The target is the lipopolysaccharide transport periplasmic protein LptA from Stenotrophomonas, in a sequence that may be only one domain of it.

Target sequence: MTSTELKSVLATILAPATFVSTLAWSDTARAKTADRGQPMIISSDSTNCNVTANGHCHHRGNVEINQGTLEIRADTAEVQKRNSEIHRITFTGRQATLKQQLDDNTWTDARADRIDYKLSDNLVVLTGNYEVRSIQGTTTGQKMVYNVLTGEIRSGGDGTRVRTVIMPKNSHLPNR

Starting binder, a minibinder of 78 residues: DDDDDDIDRLVRELERRGLRDLARLLREQREAVRSGRKPKSVQVSVRRPGSGLSFEVYDTLEEAVEFAREYLAELRAA

Every structure and every change in binding described here is computed, not measured.

The starting binder serves as the first parent sequence, and a mutant replaces its parent only if it is predicted to bind better. The first mutant carries two substitutions on the binder's strand 1, Gln43→Lys and Val46→Gln, and it is predicted to bind worse than the parent sequence. In the parent, Gln43 pairs backbone to backbone with the target's Ile42, touches Ile42, His59 and Val79, and forms a hydrogen bond to His59. Val46 rests against the target's Pro39. The model does not place either new side chain reliably, so the new contacts are unknown. Gln46 would set a polar group against a proline that had a nonpolar partner, which may be part of the cost, but the pair cannot be separated. The starting binder remains the parent.

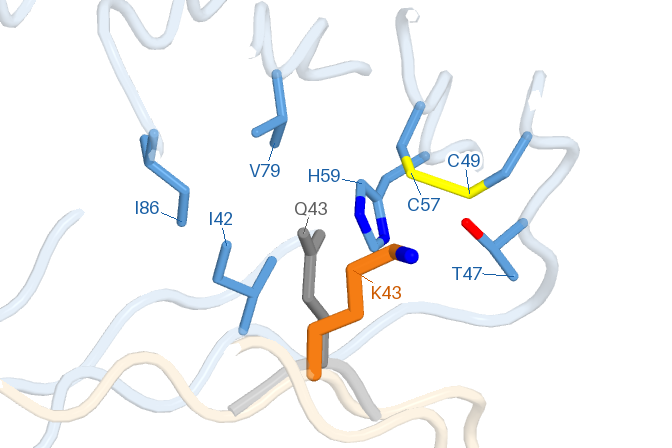
Close-up of Gln43→Lys with the target's Ile42, Thr47, Cys49, Cys57, His59, Val79 and Ile86; the old side chain is gray, the new one orange and the target's residues blue. In every panel, a dashed line is a polar contact in that particular model; only those that persist from model to model count as bonds in the text.

The next mutant combines Gln43→Tyr on strand 1 with Phe55→Ile on strand 2. It is computed to be neutral, about level with the parent sequence. Tyr43 keeps the backbone pairing with the target's Ile42 and reaches a broader set of neighbors: Ile42, Cys49, Cys57, His59 and Ile86. The hydrogen bond to His59 is gone. At position 55, the parent's phenylalanine sits on the target's Cys57, Lys81 and Ile86, whereas the smaller isoleucine holds no lasting contact. Elsewhere, the binder's Arg47 gains a salt bridge with the target's Glu85. Gains at one site may offset losses at the other, but the pair does not prove it. The parent is unchanged.

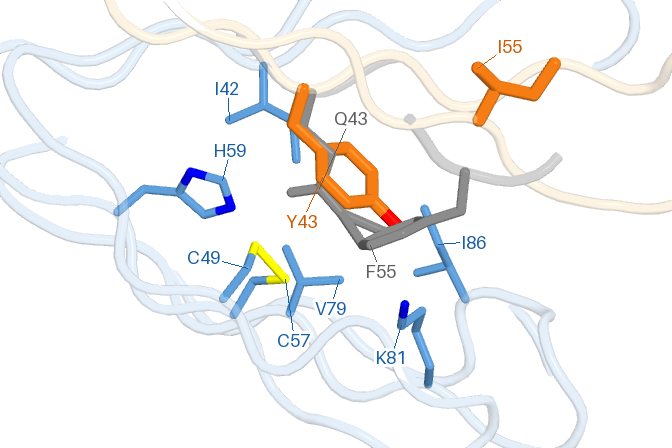
Close-up of Gln43→Tyr and Phe55→Ile with the target's Ile42, Cys49, Cys57, His59, Val79, Lys81 and Ile86.

Lys40→Glu, in the loop before strand 1, is now paired with Phe55→Tyr on strand 2. Together they are expected to reduce affinity. The parent's Lys40 lies against the target's Ser43 and Ser44, and Phe55 covers Cys57, Lys81 and Ile86. The mutant's pose is too uncertain to say what replaces these contacts. One plausible reason is charge: glutamate turns a positive side chain negative in a neighborhood that includes the target's acidic Asp45. Tyr55 could also contribute, since the two substitutions arrive together. The parent stays as it was.

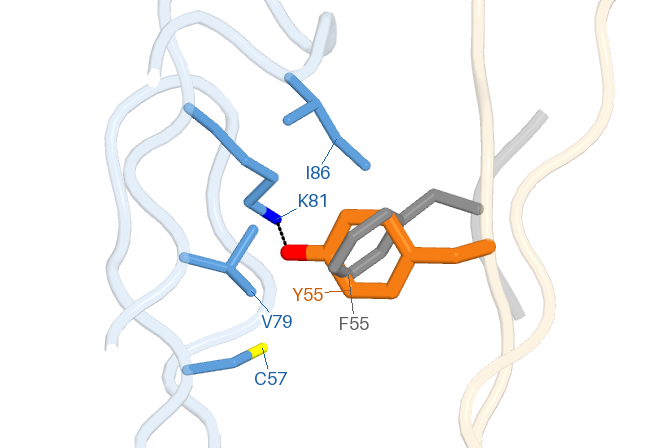
Close-up of Phe55→Tyr with the target's Cys57, Val79, Lys81 and Ile86.

Another mutant joins Gln43→Asp on strand 1 to Leu53→Tyr on strand 2, and no real change in binding is predicted. Asp43 retains the backbone pairing with the target's Ile42 and the contacts with Ile42 and His59, but loses the touch on Val79 and the hydrogen bond to His59. Leu53 grazes only Ser84 in the parent; Tyr53 makes similarly light contact with Arg36, Gln67, Ser84 and Glu85. The preserved backbone pairing may help position 43 tolerate the change. The starting binder is still the parent.

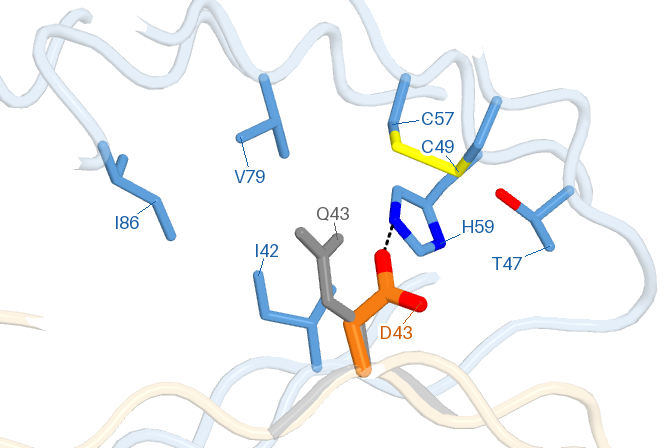
Close-up of Gln43→Asp with the target's Ile42, Thr47, Cys49, Cys57, His59, Val79 and Ile86.

On helix 2, Leu22→Lys and Arg24→Tyr are made together. This mutant is predicted to bind worse than the parent sequence. Before the change, Leu22 nestles against the target's Pro39 and Ile41, while Arg24 forms a salt bridge with Glu64 and a hydrogen bond to Asn66. No dependable placement is available for Lys22 or Tyr24. Lysine would bring a charge to a nonpolar patch, a likely source of trouble, though losing the arginine could matter too. Neither substitution is carried forward.

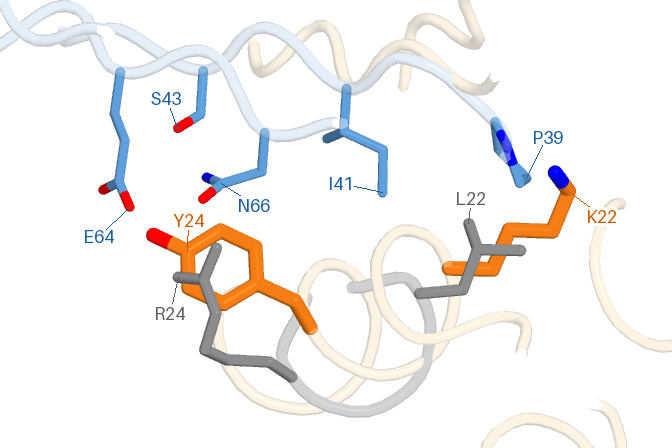
Close-up of Leu22→Lys and Arg24→Tyr, laid onto the earlier design's pose, with the target's Pro39, Ile41, Ser43, Glu64 and Asn66.

Two leucines come next: Lys40→Leu in the loop and Val46→Leu on strand 1. The pair is computed to be unfavorable. Lys40 contacts the target's Ser43 and Ser44 in the parent, and Val46 contacts Pro39; the model gives no trustworthy view of either leucine. At position 40, leucine swaps a positive charge for a greasy side chain beside two serines, which probably suits that polar surface poorly. The change at 46 keeps the nonpolar character but adds size, and its share of the loss is unknown. The parent does not change.

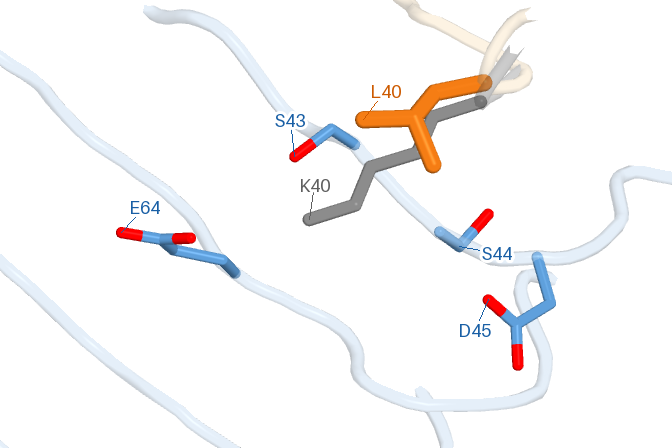
Close-up of Lys40→Leu with the target's Ser43, Ser44, Asp45 and Glu64.

Val42→Ile, a single substitution on strand 1, is computed to be neutral. Val42 only skims the target's Ile41, Ile42 and Ser43, and the isoleucine does just the same. Adding a little nonpolar bulk while gaining no firmer contact fits the absence of a predicted effect. The valine stays in the parent sequence.

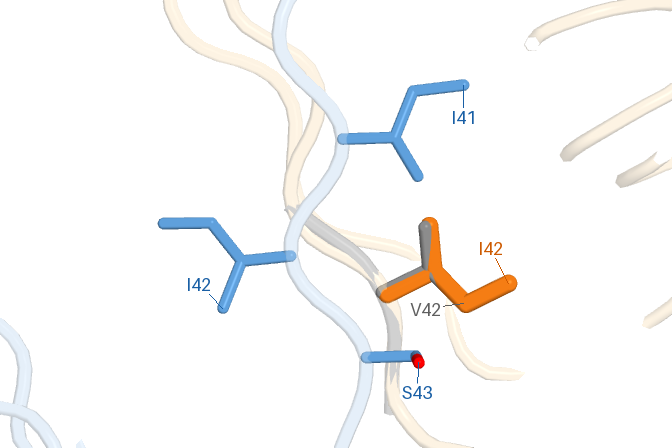
Close-up of Val42→Ile with the target's Ile41, Ile42 and Ser43.

Lys40→Gln in the loop is tested alongside Tyr71→Trp on helix 3, and the mutant is expected to have reduced affinity. In the parent, Lys40 touches the target's Ser43 and Ser44, and Tyr71 rests on Pro39. Neither replacement has a pose worth interpreting. Glutamine stays polar but gives up the positive charge, which may be what position 40 misses; the bulkier tryptophan at 71 may also be at fault. The starting binder remains the parent.

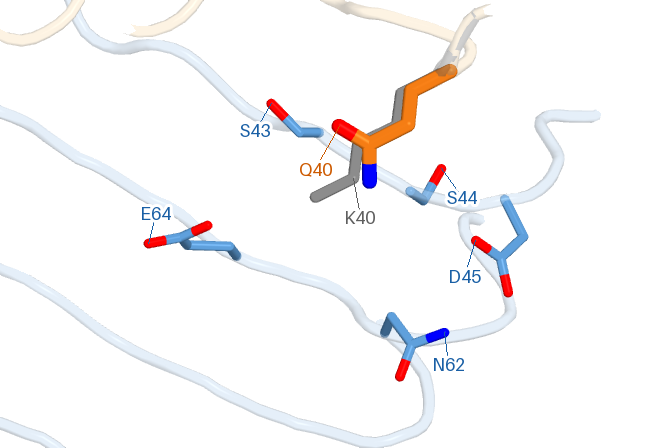
Close-up of Lys40→Gln with the target's Ser43, Ser44, Asp45, Asn62 and Glu64.

Phe55→Leu on strand 2 is made alone, and it is predicted to bind about as well as the parent sequence. The phenylalanine covers the target's Cys57, Lys81 and Ile86; the leucine keeps Lys81 and Ile86 but lets go of Cys57. Both side chains are nonpolar, which may be why the exchange costs so little in the prediction. Phenylalanine is retained.

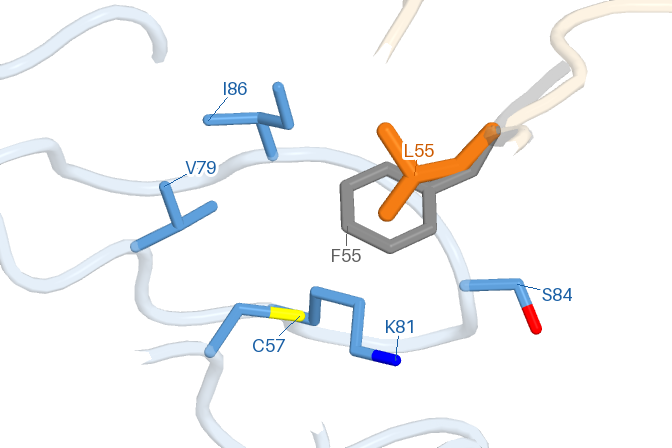
Close-up of Phe55→Leu with the target's Cys57, Val79, Lys81, Ser84 and Ile86.

The following mutant pairs Arg24→Gln on helix 2 with Val44→Ile on strand 1. Computed binding is essentially unchanged. That is surprising from the contacts, because Arg24's salt bridge with the target's Glu64 and its hydrogen bond to Asn66 both vanish, and Gln24 finds no stable partner. Ile44, for its part, makes only light contact with Pro39, Met40 and Ile41, where Val44 sat firmly on Ile41. The contacts do not explain why these losses carry no predicted penalty. Both original residues stay.

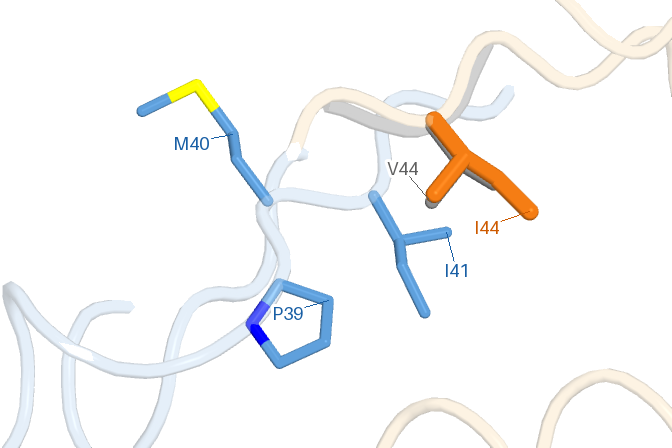
Close-up of Val44→Ile with the target's Pro39, Met40 and Ile41.

Leu25→Gln on helix 2 and Lys40→Arg in the loop are introduced together, and this mutant is predicted to bind better than the parent sequence. Leu25 had rested on the target's Ile41; Gln25 merely brushes Ile41 and Ser43. Arg40 gains much more. It still covers Ser43 and Ser44, adds Asn62, forms a salt bridge with Asp45, and makes hydrogen bonds to Ser43 and to the backbone of Ser43 and Asn62. These new polar contacts make arginine the likelier source of the improvement, but the pair does not isolate it. Both substitutions enter the new parent.

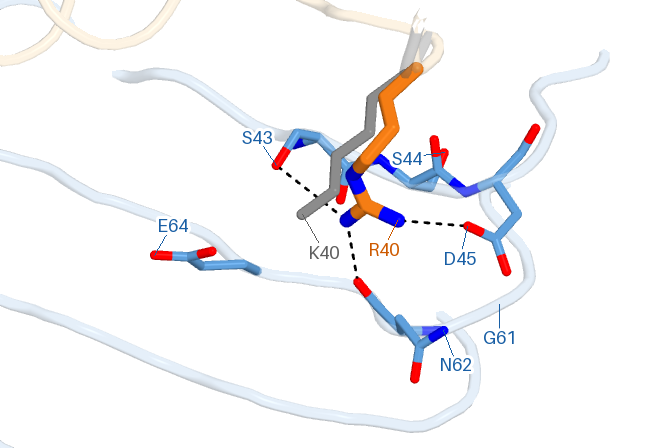
Close-up of Lys40→Arg with the target's Ser43, Ser44, Asp45, Gly61, Asn62 and Glu64.

On that background, Asp21→His on helix 2 is computed to be favorable. In the current parent, Asp21 touches only the target's Ile41. His21 moves its contacts to Asn66 and Gly68, and its side chain forms a hydrogen bond to the backbone of Gly68. Because this substitution stands alone, the predicted gain belongs to it, and the added polar contact is a reasonable explanation. His21 joins Gln25 and Arg40 in the parent sequence.

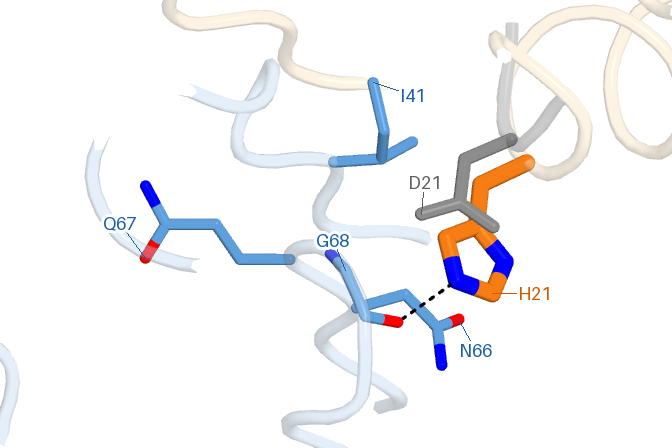
Close-up of Asp21→His with the target's Ile41, Asn66, Gln67 and Gly68.

Position 40 is then changed by itself, Arg40→His, and the mutant is predicted to bind far worse. The arginine's salt bridge with the target's Asp45, its hydrogen bonds and its contact with Asn62 all disappear, leaving His40 in faint contact with Ser43, Ser44 and Asp45. Histidine is shorter and usually carries little positive charge, so it probably cannot replace what arginine provides. Arg40 stays.

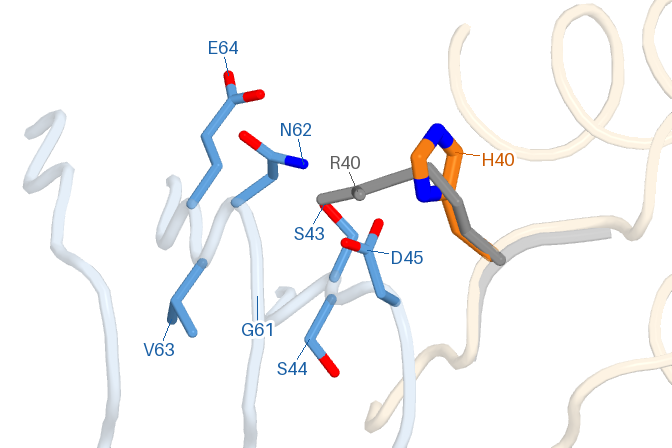
Close-up of Arg40→His with the target's Ser43, Ser44, Asp45, Gly61, Asn62, Val63 and Glu64.

Leu22→Phe on helix 2 is computed to be neutral. Leu22 sits on the target's Pro39 and Ile41, but Phe22 only grazes Ile41. Other contacts shift as well: the binder's Arg47 gains a salt bridge with Glu85, while His21 loses its touch on Gly68 and Gln43 its touch on His59. These changes may roughly cancel. The leucine is kept.

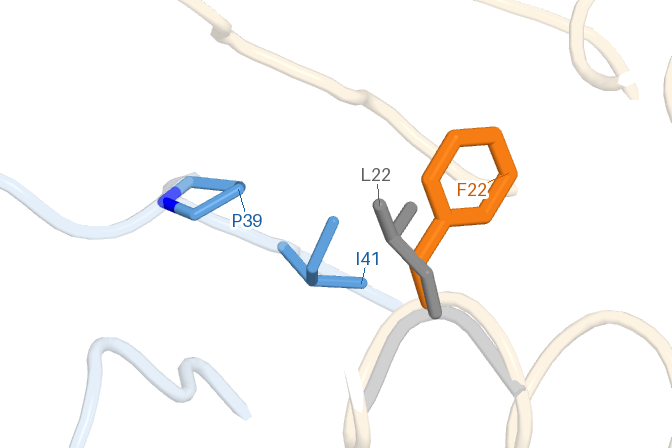
Close-up of Leu22→Phe with the target's Pro39 and Ile41.

Val44→Tyr, alone on strand 1, is predicted to bind far worse than the parent sequence. Yet Tyr44 still rests on the target's Ile41, as the valine did, and the only other recorded loss is Leu22's contact with Pro39. So large a drop is not explained by the contacts; the extra bulk of tyrosine may be hard to accommodate. Valine remains at 44.

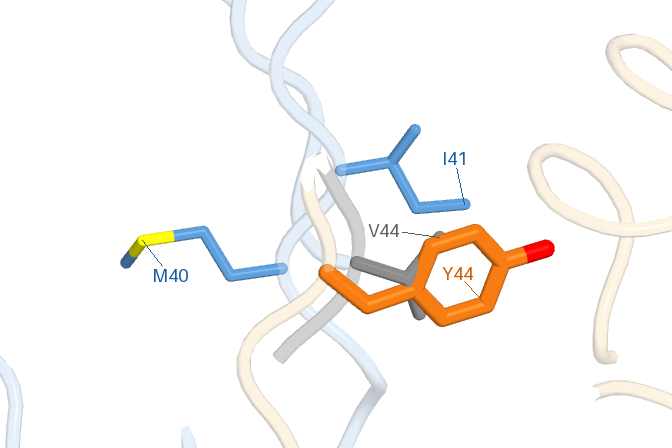
Close-up of Val44→Tyr with the target's Met40 and Ile41.

Val42→Leu and Gln43→Leu, neighbors on strand 1, are made together and are expected to enhance affinity. Leu42 settles on the target's Ser43, which Val42 barely reached. Leu43 preserves the backbone pairing with Ile42 and the contacts with Ile42 and His59, while giving up the hydrogen bond to His59. Around them, the binder's Ser41 gains a hydrogen bond to Thr47, Phe55 reaches Val79 and Tyr71 touches Pro39, whereas Leu22 loses Pro39 and Gln25 loses Ile41. More nonpolar surface beside Ile42 may help, but the gain cannot be assigned to either leucine. Both are carried into the parent sequence.

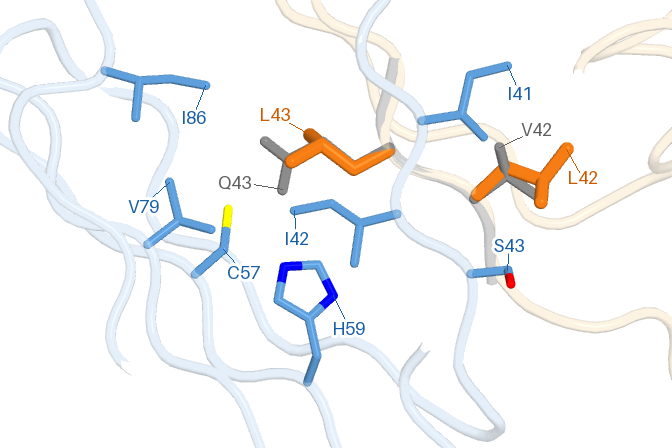
Close-up of Val42→Leu and Gln43→Leu with the target's Ile41, Ile42, Ser43, Cys57, His59, Val79 and Ile86.

This last mutant is the best design overall, predicted to bind far better than the starting binder. It differs from it by Asp21→His, Leu25→Gln, Lys40→Arg, Val42→Leu and Gln43→Leu.

Best design: DDDDDDIDRLVRELERRGLRHLARQLREQREAVRSGRKPRSLLVSVRRPGSGLSFEVYDTLEEAVEFAREYLAELRAA

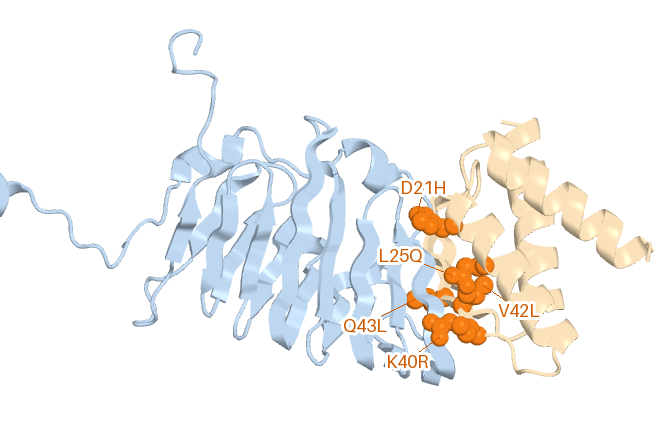
The whole final complex, with the target in pale blue, the binder in pale orange and the side chains that differ from the start as orange spheres.

What the predictions favor, then, is a binder that combines strand pairing with nonpolar contacts and a few well-placed polar groups. Along strand 1, the backbones of Ser41, Leu43 and Ser45 pair with the target's Ser44, Ile42 and Met40. At position 43, the side chain seems flexible: tyrosine and aspartate are neutral in their pairs, leucine belongs to a favorable pair, and lysine appears only in an unfavorable one. Leucine at 42 shares that favorable pair, while isoleucine there changes nothing.

Position 40 gives the clearest lesson. It wants arginine, which can engage Asp45, Ser43 and Asn62 together. Histidine in its place is predicted to be far worse, and glutamate, leucine and glutamine all occur in unfavorable pairs, so a full positive charge appears valuable. At 21, histidine is favored over aspartate, with a hydrogen bond to the backbone of Gly68. Arg24 makes a salt bridge with Glu64, yet its replacement by glutamine is tolerated alongside Val44→Ile, so that contact looks less decisive than it appears.

The nonpolar positions call for moderate, greasy side chains. Leucine at 22 faces Ile41; phenylalanine is tolerated, while lysine is best avoided, with the caution that it was tried only beside a change at 24. Valine at 44 also meets Ile41, and tyrosine there should be avoided. Valine at 46 rests on Pro39, and both pairs that alter it are unfavorable, though neither isolates it. At 55, phenylalanine covers Cys57, Val79, Lys81 and Ile86, and leucine serves about as well; tyrosine is doubtful, having been tried only with Lys40→Glu. Tyr71 adds a contact with Pro39, and the one pair that replaces it with tryptophan is unfavorable, so keeping the tyrosine is the cautious choice.